# Shaping a minibinder against TerB

TerB is a bacterial protein associated with tellurite resistance. The site considered here was mostly helical, combining the target's N-terminal helix with several later segments into a surface of hydrophobic patches bordered by charges.

Target sequence: MLGKLKQKLEGSMNRFKGKTDFLEAVCAAAALVAAADGEIEDAEIKATIQGISSNPVLAGAFPSRQIEQTLEQMFERTKGRAGRMGLYGEIDDIKDDPEMAETVYLTALDISESDGQIEPEEKAVLEKIAAKLGLNPANYDV

The starting binder had 70 residues, with two helices joined by a loop: SREEKIETIKEIEYLLRIADFFIRSFELAKKMGMNLGMSKKEFEEKYQDYKEMRRQLLEMKDKLEKELAQ

In silico complex, binder last:
């Protein structure tokens, strides 16, 4: 019983092990969302990196030091327009892998949520990320 | 053994964090009107599957914790 549940829950994460392009896409999305309302201070960046590094999907696939170093690099890239364009490029690069695309978006969504709410600036960034990944609300009843 | 039960509980707690991540994420995606590239039916089926896996993990954890309390 437990082994079957483990296989179902961990299956995608085992496929992500060592996939640096996936880690870069996730961290790019996380940094874009975290910085969505403007430049954030170093203390807030550090707290955000620690929170993201404890994400069970990322922690299951990559060493924590690698996650932290990647996030630090991506946060630095949020500071300029060219940097942010490059971050959206990292996300776009994995769009043809449906499991990666789903996981990148779900991770960004999880990071954006605060007290059951998503801020308007974060929602705008999430919509751009979804577009880059080819995810949209088509076929969803209102 | 007691040590084996303790390690199994730790593994269950790790798997619960994964299940909770997917459940929370699917709830947020539904709230935003996102189907994650799947039909409404497929979305709901995956969501319920994650919830059932969580229920089973909690049941297994509860059983092991009761055994350790003996």
């Amino acid at each position: 019983m437990l082994g079957k549940l483990k296989q179902k829950l961990e299956g995608s994460m085992n496929r992500f092990k060592g996939k640096t392009d996936f880690l870069e896409a996730v961290c790019a999305a996380a940094a874009l969302v975290a910085a969505a309302d403007g430049e954030i201070e170093d203390a807030e960046i550090k707290a955000t990196i620690q929170g993201i590094s404890s994400n069970p999907v990322l922690a299951g696939a990559f060493p924590s030091r690698q996650i932290e170093q990647t996030l630090e690099q991506m946060f630095e890239r949020t500071k300029g327009r060219a940097g942010r364009m490059g971050l959206y490029g990292e996300i776009d690069d994995i769009k043809d892998d449906p499991e990666m695309a789903e996981t990148v978006y779900l991770t960004a969504l999880d990071i954006s949520e605060s007290d059951g709410q998503i801020e308007p600036e974060e929602k705008a960034v999430l919509e751009k990320i979804a577009a880059k990944l080819g995810l949209n609300p088509a076929n969803y009843d209102v | 053994s007691r040590e084996e039960k303790i390690e199994t509980i730790k593994e269950i707690e790790y798997l619960l964090r994964i299940a909770d991540f997917f459940i929370r994420s699917f709830e947020l995606a539904k709230k935003m009107g996102m189907n994650l590239g799947m039909s409404k039916k497929e979305f709901e089926e995956k969501y319920q599957d994650y919830k059932e896996m969580r229920r089973q993990l909690l049941e297994m954890k509860d059983k092991l914790e009761k055994e350790l309390a003996q």

All structures here were predicted, and every change in binding came from a model's assessment of them, with nothing measured. Each design was made from the best one so far, called the template, and compared with it. Mutations always refer to the binder.

## The loop and its flanking helices

Leu36Met, in the loop, ranked about level with the template. Leucine had rested against target Tyr105 and Leu106. In a shifted pose, methionine met target Glu99 and Glu102, with a backbone hydrogen bond to the latter. This apparently even trade was not kept.

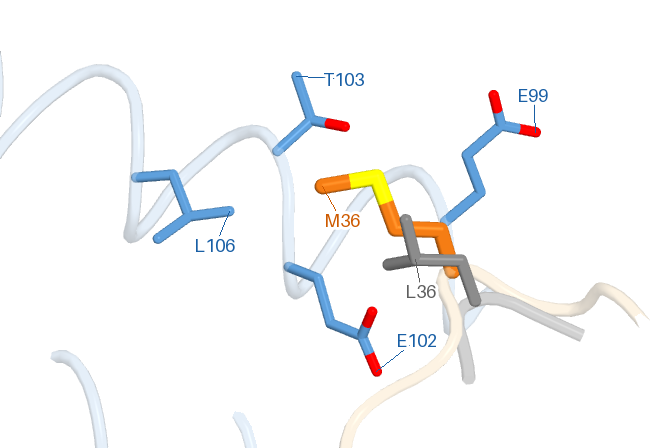
Leu36Met near target Glu99, Glu102, Thr103 and Leu106, with the old binder overlaid on the new pose, the old side chain gray, the new one orange and target residues blue. In every panel, a dashed line is a polar contact in that particular model; the description keeps to bonds found in a majority of the models.

Ile18Ser in helix 1, with Phe43Gln and Met53Leu in helix 2, was predicted to weaken binding. Ile18 had covered target Leu9 and Met13, whereas serine met only target Pro56 as the pose moved. Leu53 retained methionine's partners, and position 43 had no stable contact either way. Lost hydrophobic bulk at 18 was therefore the likeliest cause, though it was not isolated.

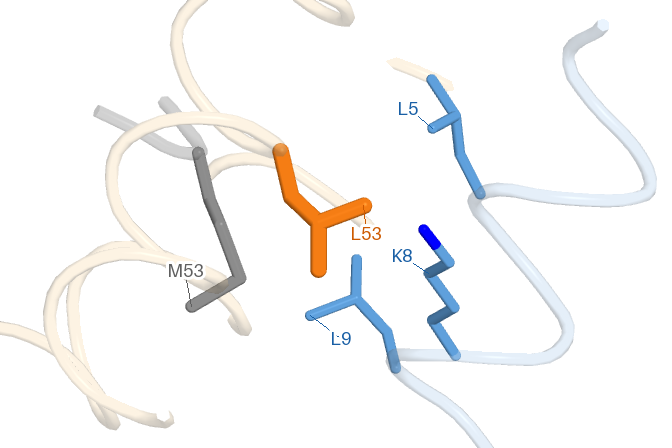
Met53Leu beside target Leu5, Lys8 and Leu9.

Pairing Ile12Tyr in helix 1 with Met34Ile in the loop gave a design that ranked lower. Tyrosine still touched target Leu2, but binder Met60 no longer did. The shorter, branched Ile34 kept target Tyr105 while losing Leu135 and Pro137. Either change could have been responsible.

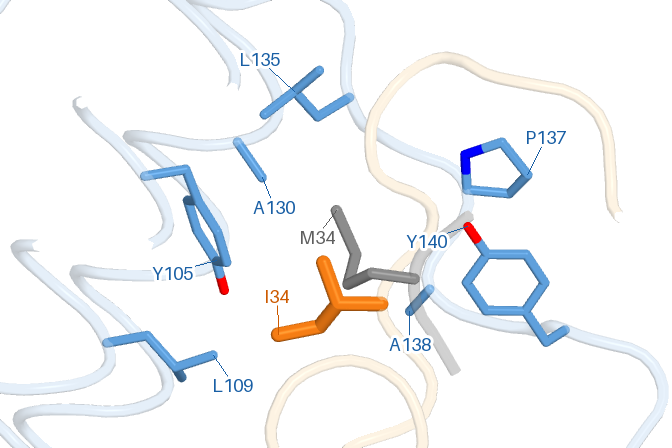
Met34Ile among target residues including Tyr105, Leu135 and Pro137.

Combining Met34Ile with Phe22Met, in helix 1, left predicted binding essentially unchanged. Ile34 again retained only target Tyr105, and Met22 merely grazed target Leu106, where phenylalanine had made firmer contact. This tolerance hinted that Ile12Tyr had been the costlier half of the previous pair.

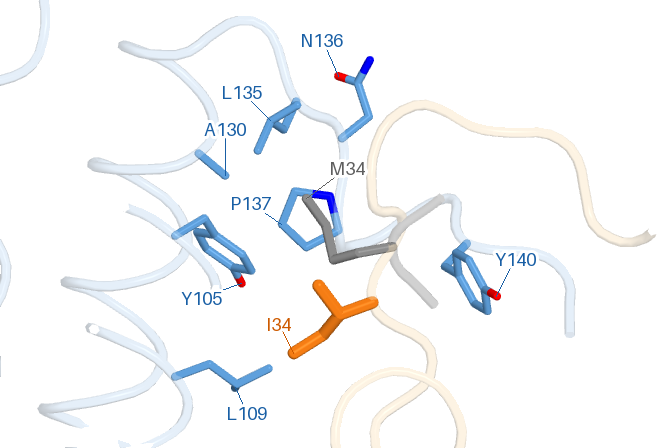
Met34Ile with nearby target residues including Tyr105, Leu109, Leu135 and Asn136.

Phe43His, in helix 2, was neither favored nor disfavored by the calculation. Neither ring engaged the target consistently, which probably explained why a more polar one made little difference.

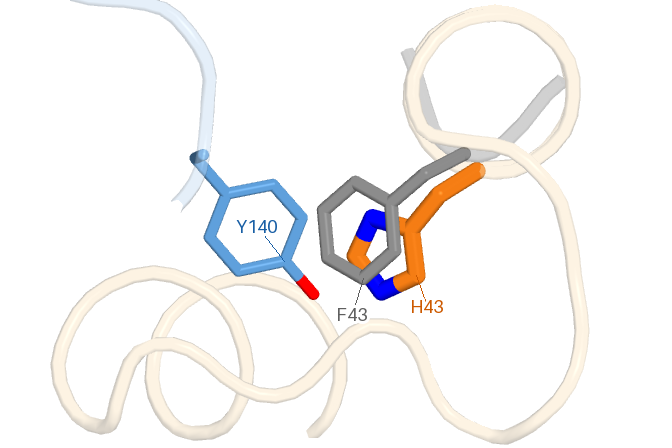
Phe43His shown with target Tyr140.

## The face of helix 1

With Arg17Phe, the design was expected to bind about as well as the template. The ring kept arginine's contact with target Pro56 and added Ala59. However, the pose shifted and binder Phe21 left target Leu106, Thr107 and Asp110, so gains and losses may have cancelled.

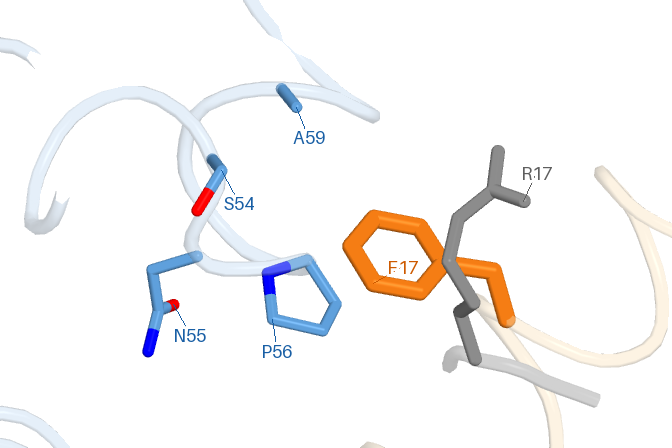
Arg17Phe next to target Ser54, Asn55, Pro56 and Ala59.

Leu15Lys was expected to make a weaker binder. Leucine had sat against target Lys6 and Leu9, while lysine lay against Leu9 and Met13. Binder Glu11 lost its salt bridge to target Lys6, and binder Ile12 lost target Leu2. A positive charge probably suited this hydrophobic patch poorly, especially near a target lysine.

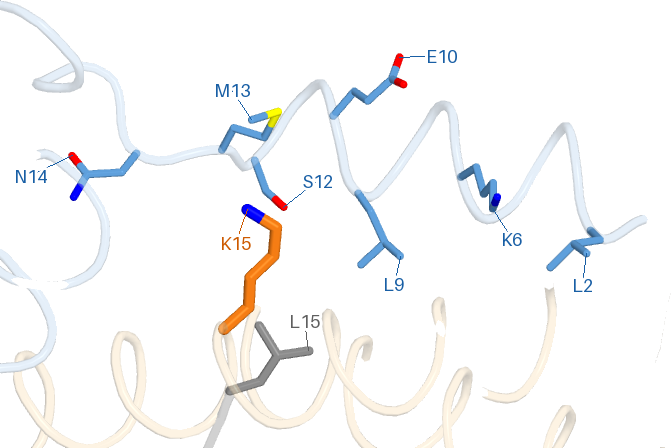
Leu15Lys facing target residues including Leu2, Lys6, Leu9 and Met13.

Ile18Leu made no appreciable difference to the ranking. Leucine preserved the contacts with target Leu9 and Met13 and added Glu10 and Pro56, although the altered pose took binder Phe22 and Ser25 off target Leu106. Alongside the serine design, this suggested that hydrophobic bulk mattered more at 18 than exact branching.

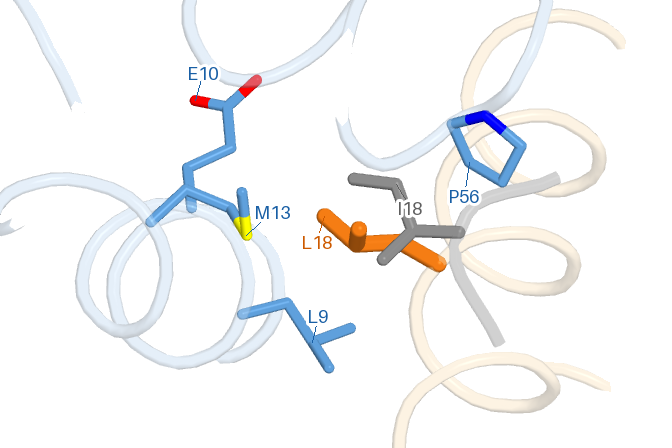
Ile18Leu amid target Leu9, Glu10, Met13 and Pro56.

The calculation disfavored Ile12Phe combined with Arg24Thr. Phenylalanine met target Leu2 just as isoleucine had, but the short, neutral threonine could not replace arginine's salt bridge to target Asp110. That loss was a plausible cause. Still, both designs with an aromatic residue at 12 had ranked lower, so the ring could not be cleared.

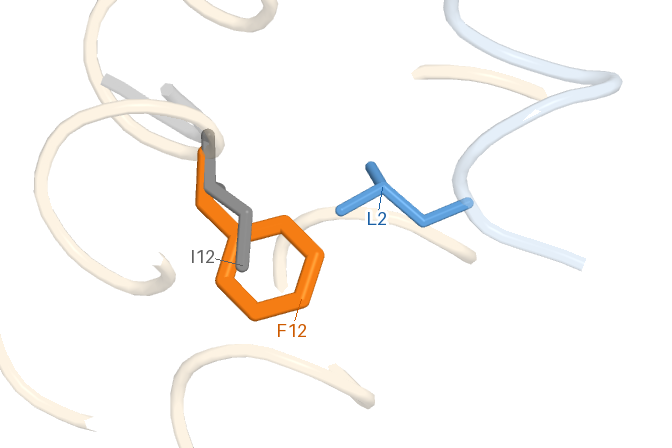
Ile12Phe beside target Leu2.

## Helix 2 and the loop region

Met60Leu, late in helix 2, ranked much like the template. Methionine had spanned target Met1, Leu2 and Leu5, while leucine reached only Leu2. The extra reach seemed dispensable.

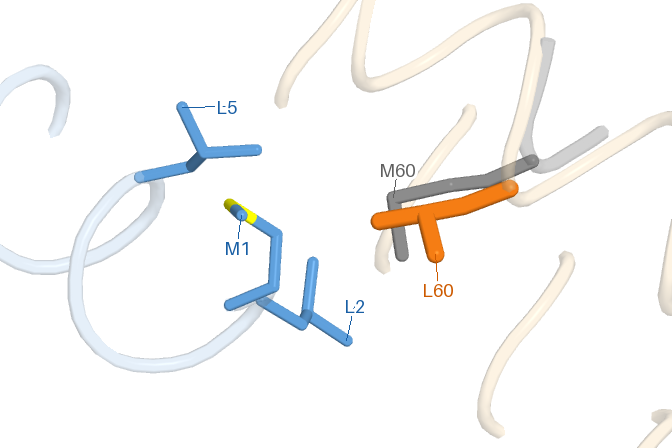
Met60Leu with target Met1, Leu2 and Leu5.

In the loop, Asn35Asp was predicted to leave binding about the same. Aspartate stayed against target Tyr140 and added hydrogen bonds to the backbone of target Asn136. Such bonds compete with water, which may have limited their value.

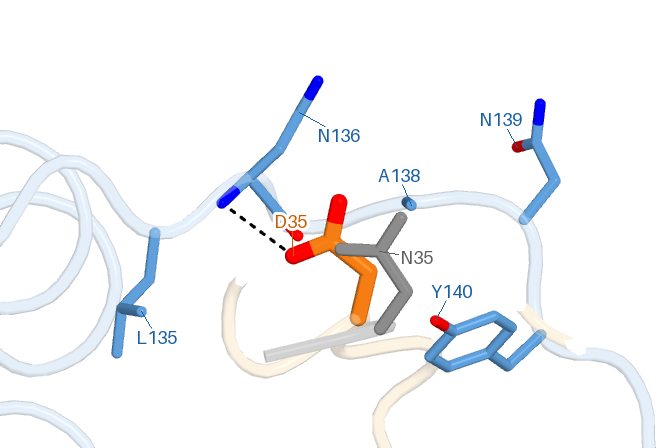
Asn35Asp near target residues including Asn136 and Tyr140.

Phe22Met together with Leu57Lys, in helix 2, ranked far lower. The original residues had contacted target Leu106 and Leu5, respectively, but the mutant could not be placed reliably, leaving its contacts unknown. Since Phe22Met had been tolerated in another pairing, suspicion fell on introducing a charge opposite the target's hydrophobic Leu5. The starting binder remained the template.

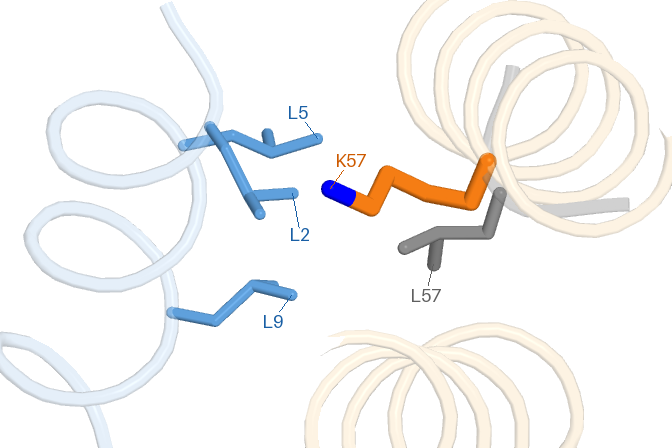
Leu57Lys shown with target Leu2, Leu5 and Leu9.

Met32Asn, at the end of helix 1, plus Tyr50Leu in helix 2 was predicted to strengthen binding. Position 32 exchanged target Ile118, Lys123 and Leu126 for Leu106, and Leu50 only brushed tyrosine's former partner, target Leu9. The binder resettled, bringing its Leu15, Phe21 and Phe22 against target Leu2, Asn55 and Ser12, respectively. The benefit may have come from this repositioning, but neither mutation could be credited alone. Both entered the new template.

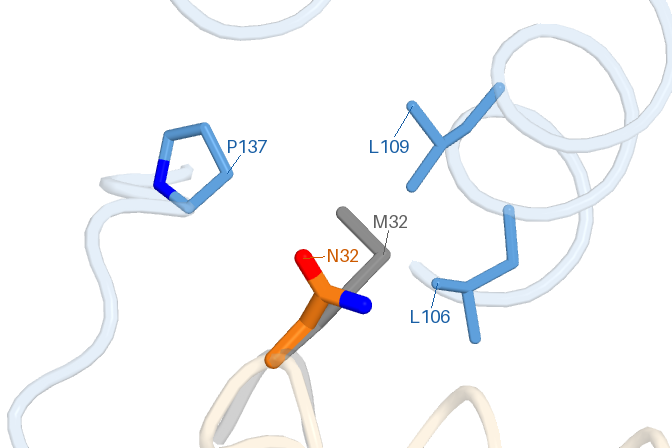
Met32Asn near target Leu106, Leu109 and Pro137, with the old binder overlaid on the new pose.

On that template, the loop mutation Asn35His ranked higher and was carried forward. The backbone of Asn35 had been hydrogen-bonded to target Glu102, whereas histidine made only glancing contact there. The contacts did not explain the gain.

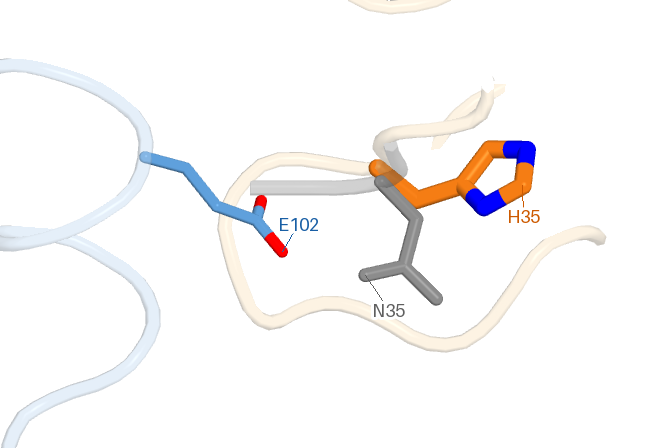
Asn35His beside target Glu102.

## The C-terminal stretch of helix 1

Glu27Asp, Leu28Asn and Asn32Ser together were expected to give a much weaker binder, and were dropped. Position 27 had no lasting contact before or after. Leu28 had lain against target Leu106, Leu109 and Asp110, but asparagine only skimmed Glu102 and Leu106. Ser32 gave up target Leu106 and a backbone hydrogen bond to Ala138, hardly reaching Asn139 instead. Uncovering the target's Leu106 patch probably hurt, although the mutations were not separated.

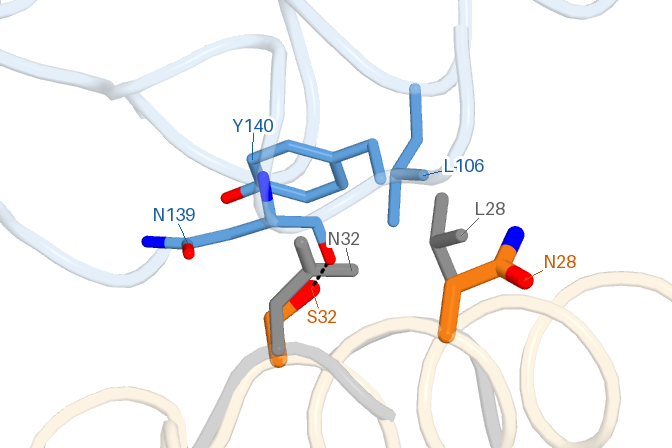
Asn32Ser and Leu28Asn near target Leu106, Asn139 and Tyr140, with the old binder overlaid on the new pose.

Ser25Pro and Leu28Tyr, joined by Gln56Met in helix 2, were favored by the calculation and kept. Pro25 reached target Leu106, where serine had lacked a stable partner. Tyr28 held Leu106 and traded target Leu109 and Asp110 for Tyr140. Met56 settled against target Met1 and Leu5, whereas glutamine had scarcely reached Leu5. Broader hydrophobic coverage in both regions was a reasonable explanation. Proline can also bend a helix and may have contributed to the accompanying shift in pose, but individual contributions remained unknown.

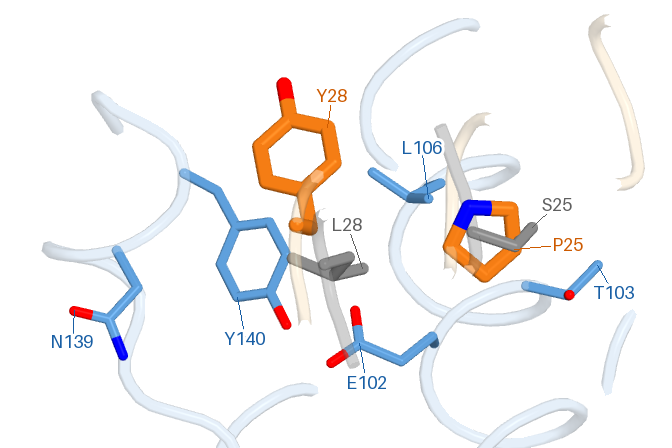
Leu28Tyr and Ser25Pro near target Glu102, Thr103, Leu106, Asn139 and Tyr140, with the old binder overlaid on the new pose.

## The whole interface

That design was the best overall, carrying Ser25Pro, Leu28Tyr, Met32Asn, Asn35His, Tyr50Leu and Gln56Met. It ranked far higher than the start, and its interface was predicted with confidence.

Final sequence: SREEKIETIKEIEYLLRIADFFIRPFEYAKKNGMHLGMSKKEFEEKYQDLKEMRRMLLEMKDKLEKELAQ

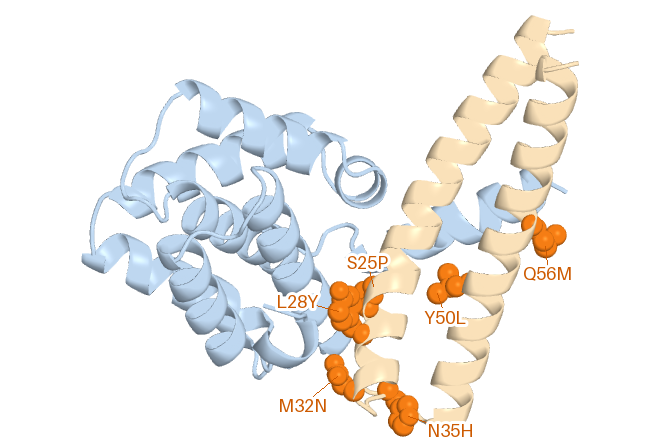
The final complex, with the target pale blue, the binder pale orange and side chains that differ from the start as orange spheres.

The predictions favored a hydrophobic face against the target's N-terminal helix. Binder Ile12, Leu15, Ile18, Met53, Met56, Leu57 and Met60 together covered target Met1, Leu2, Leu5, Leu9 and Met13, while the rings of binder Phe21 and Phe22 met target Phe16 and Val57. Further along, the preferred design placed Pro25 and a bulky Tyr28 over target Leu106, with polar residues at binder positions 32 and 35. Salt bridges bordered these patches, linking binder Glu11, Arg24 and Lys31 to target Lys6, Asp110 and Asp141, respectively.

The predictions argued most directly against lysine at binder position 15. On the less certain evidence of combined mutations, they also disfavored lysine at 57, small polar residues at 18 or 28, aromatic rings at 12 and removal of the positive charge at 24.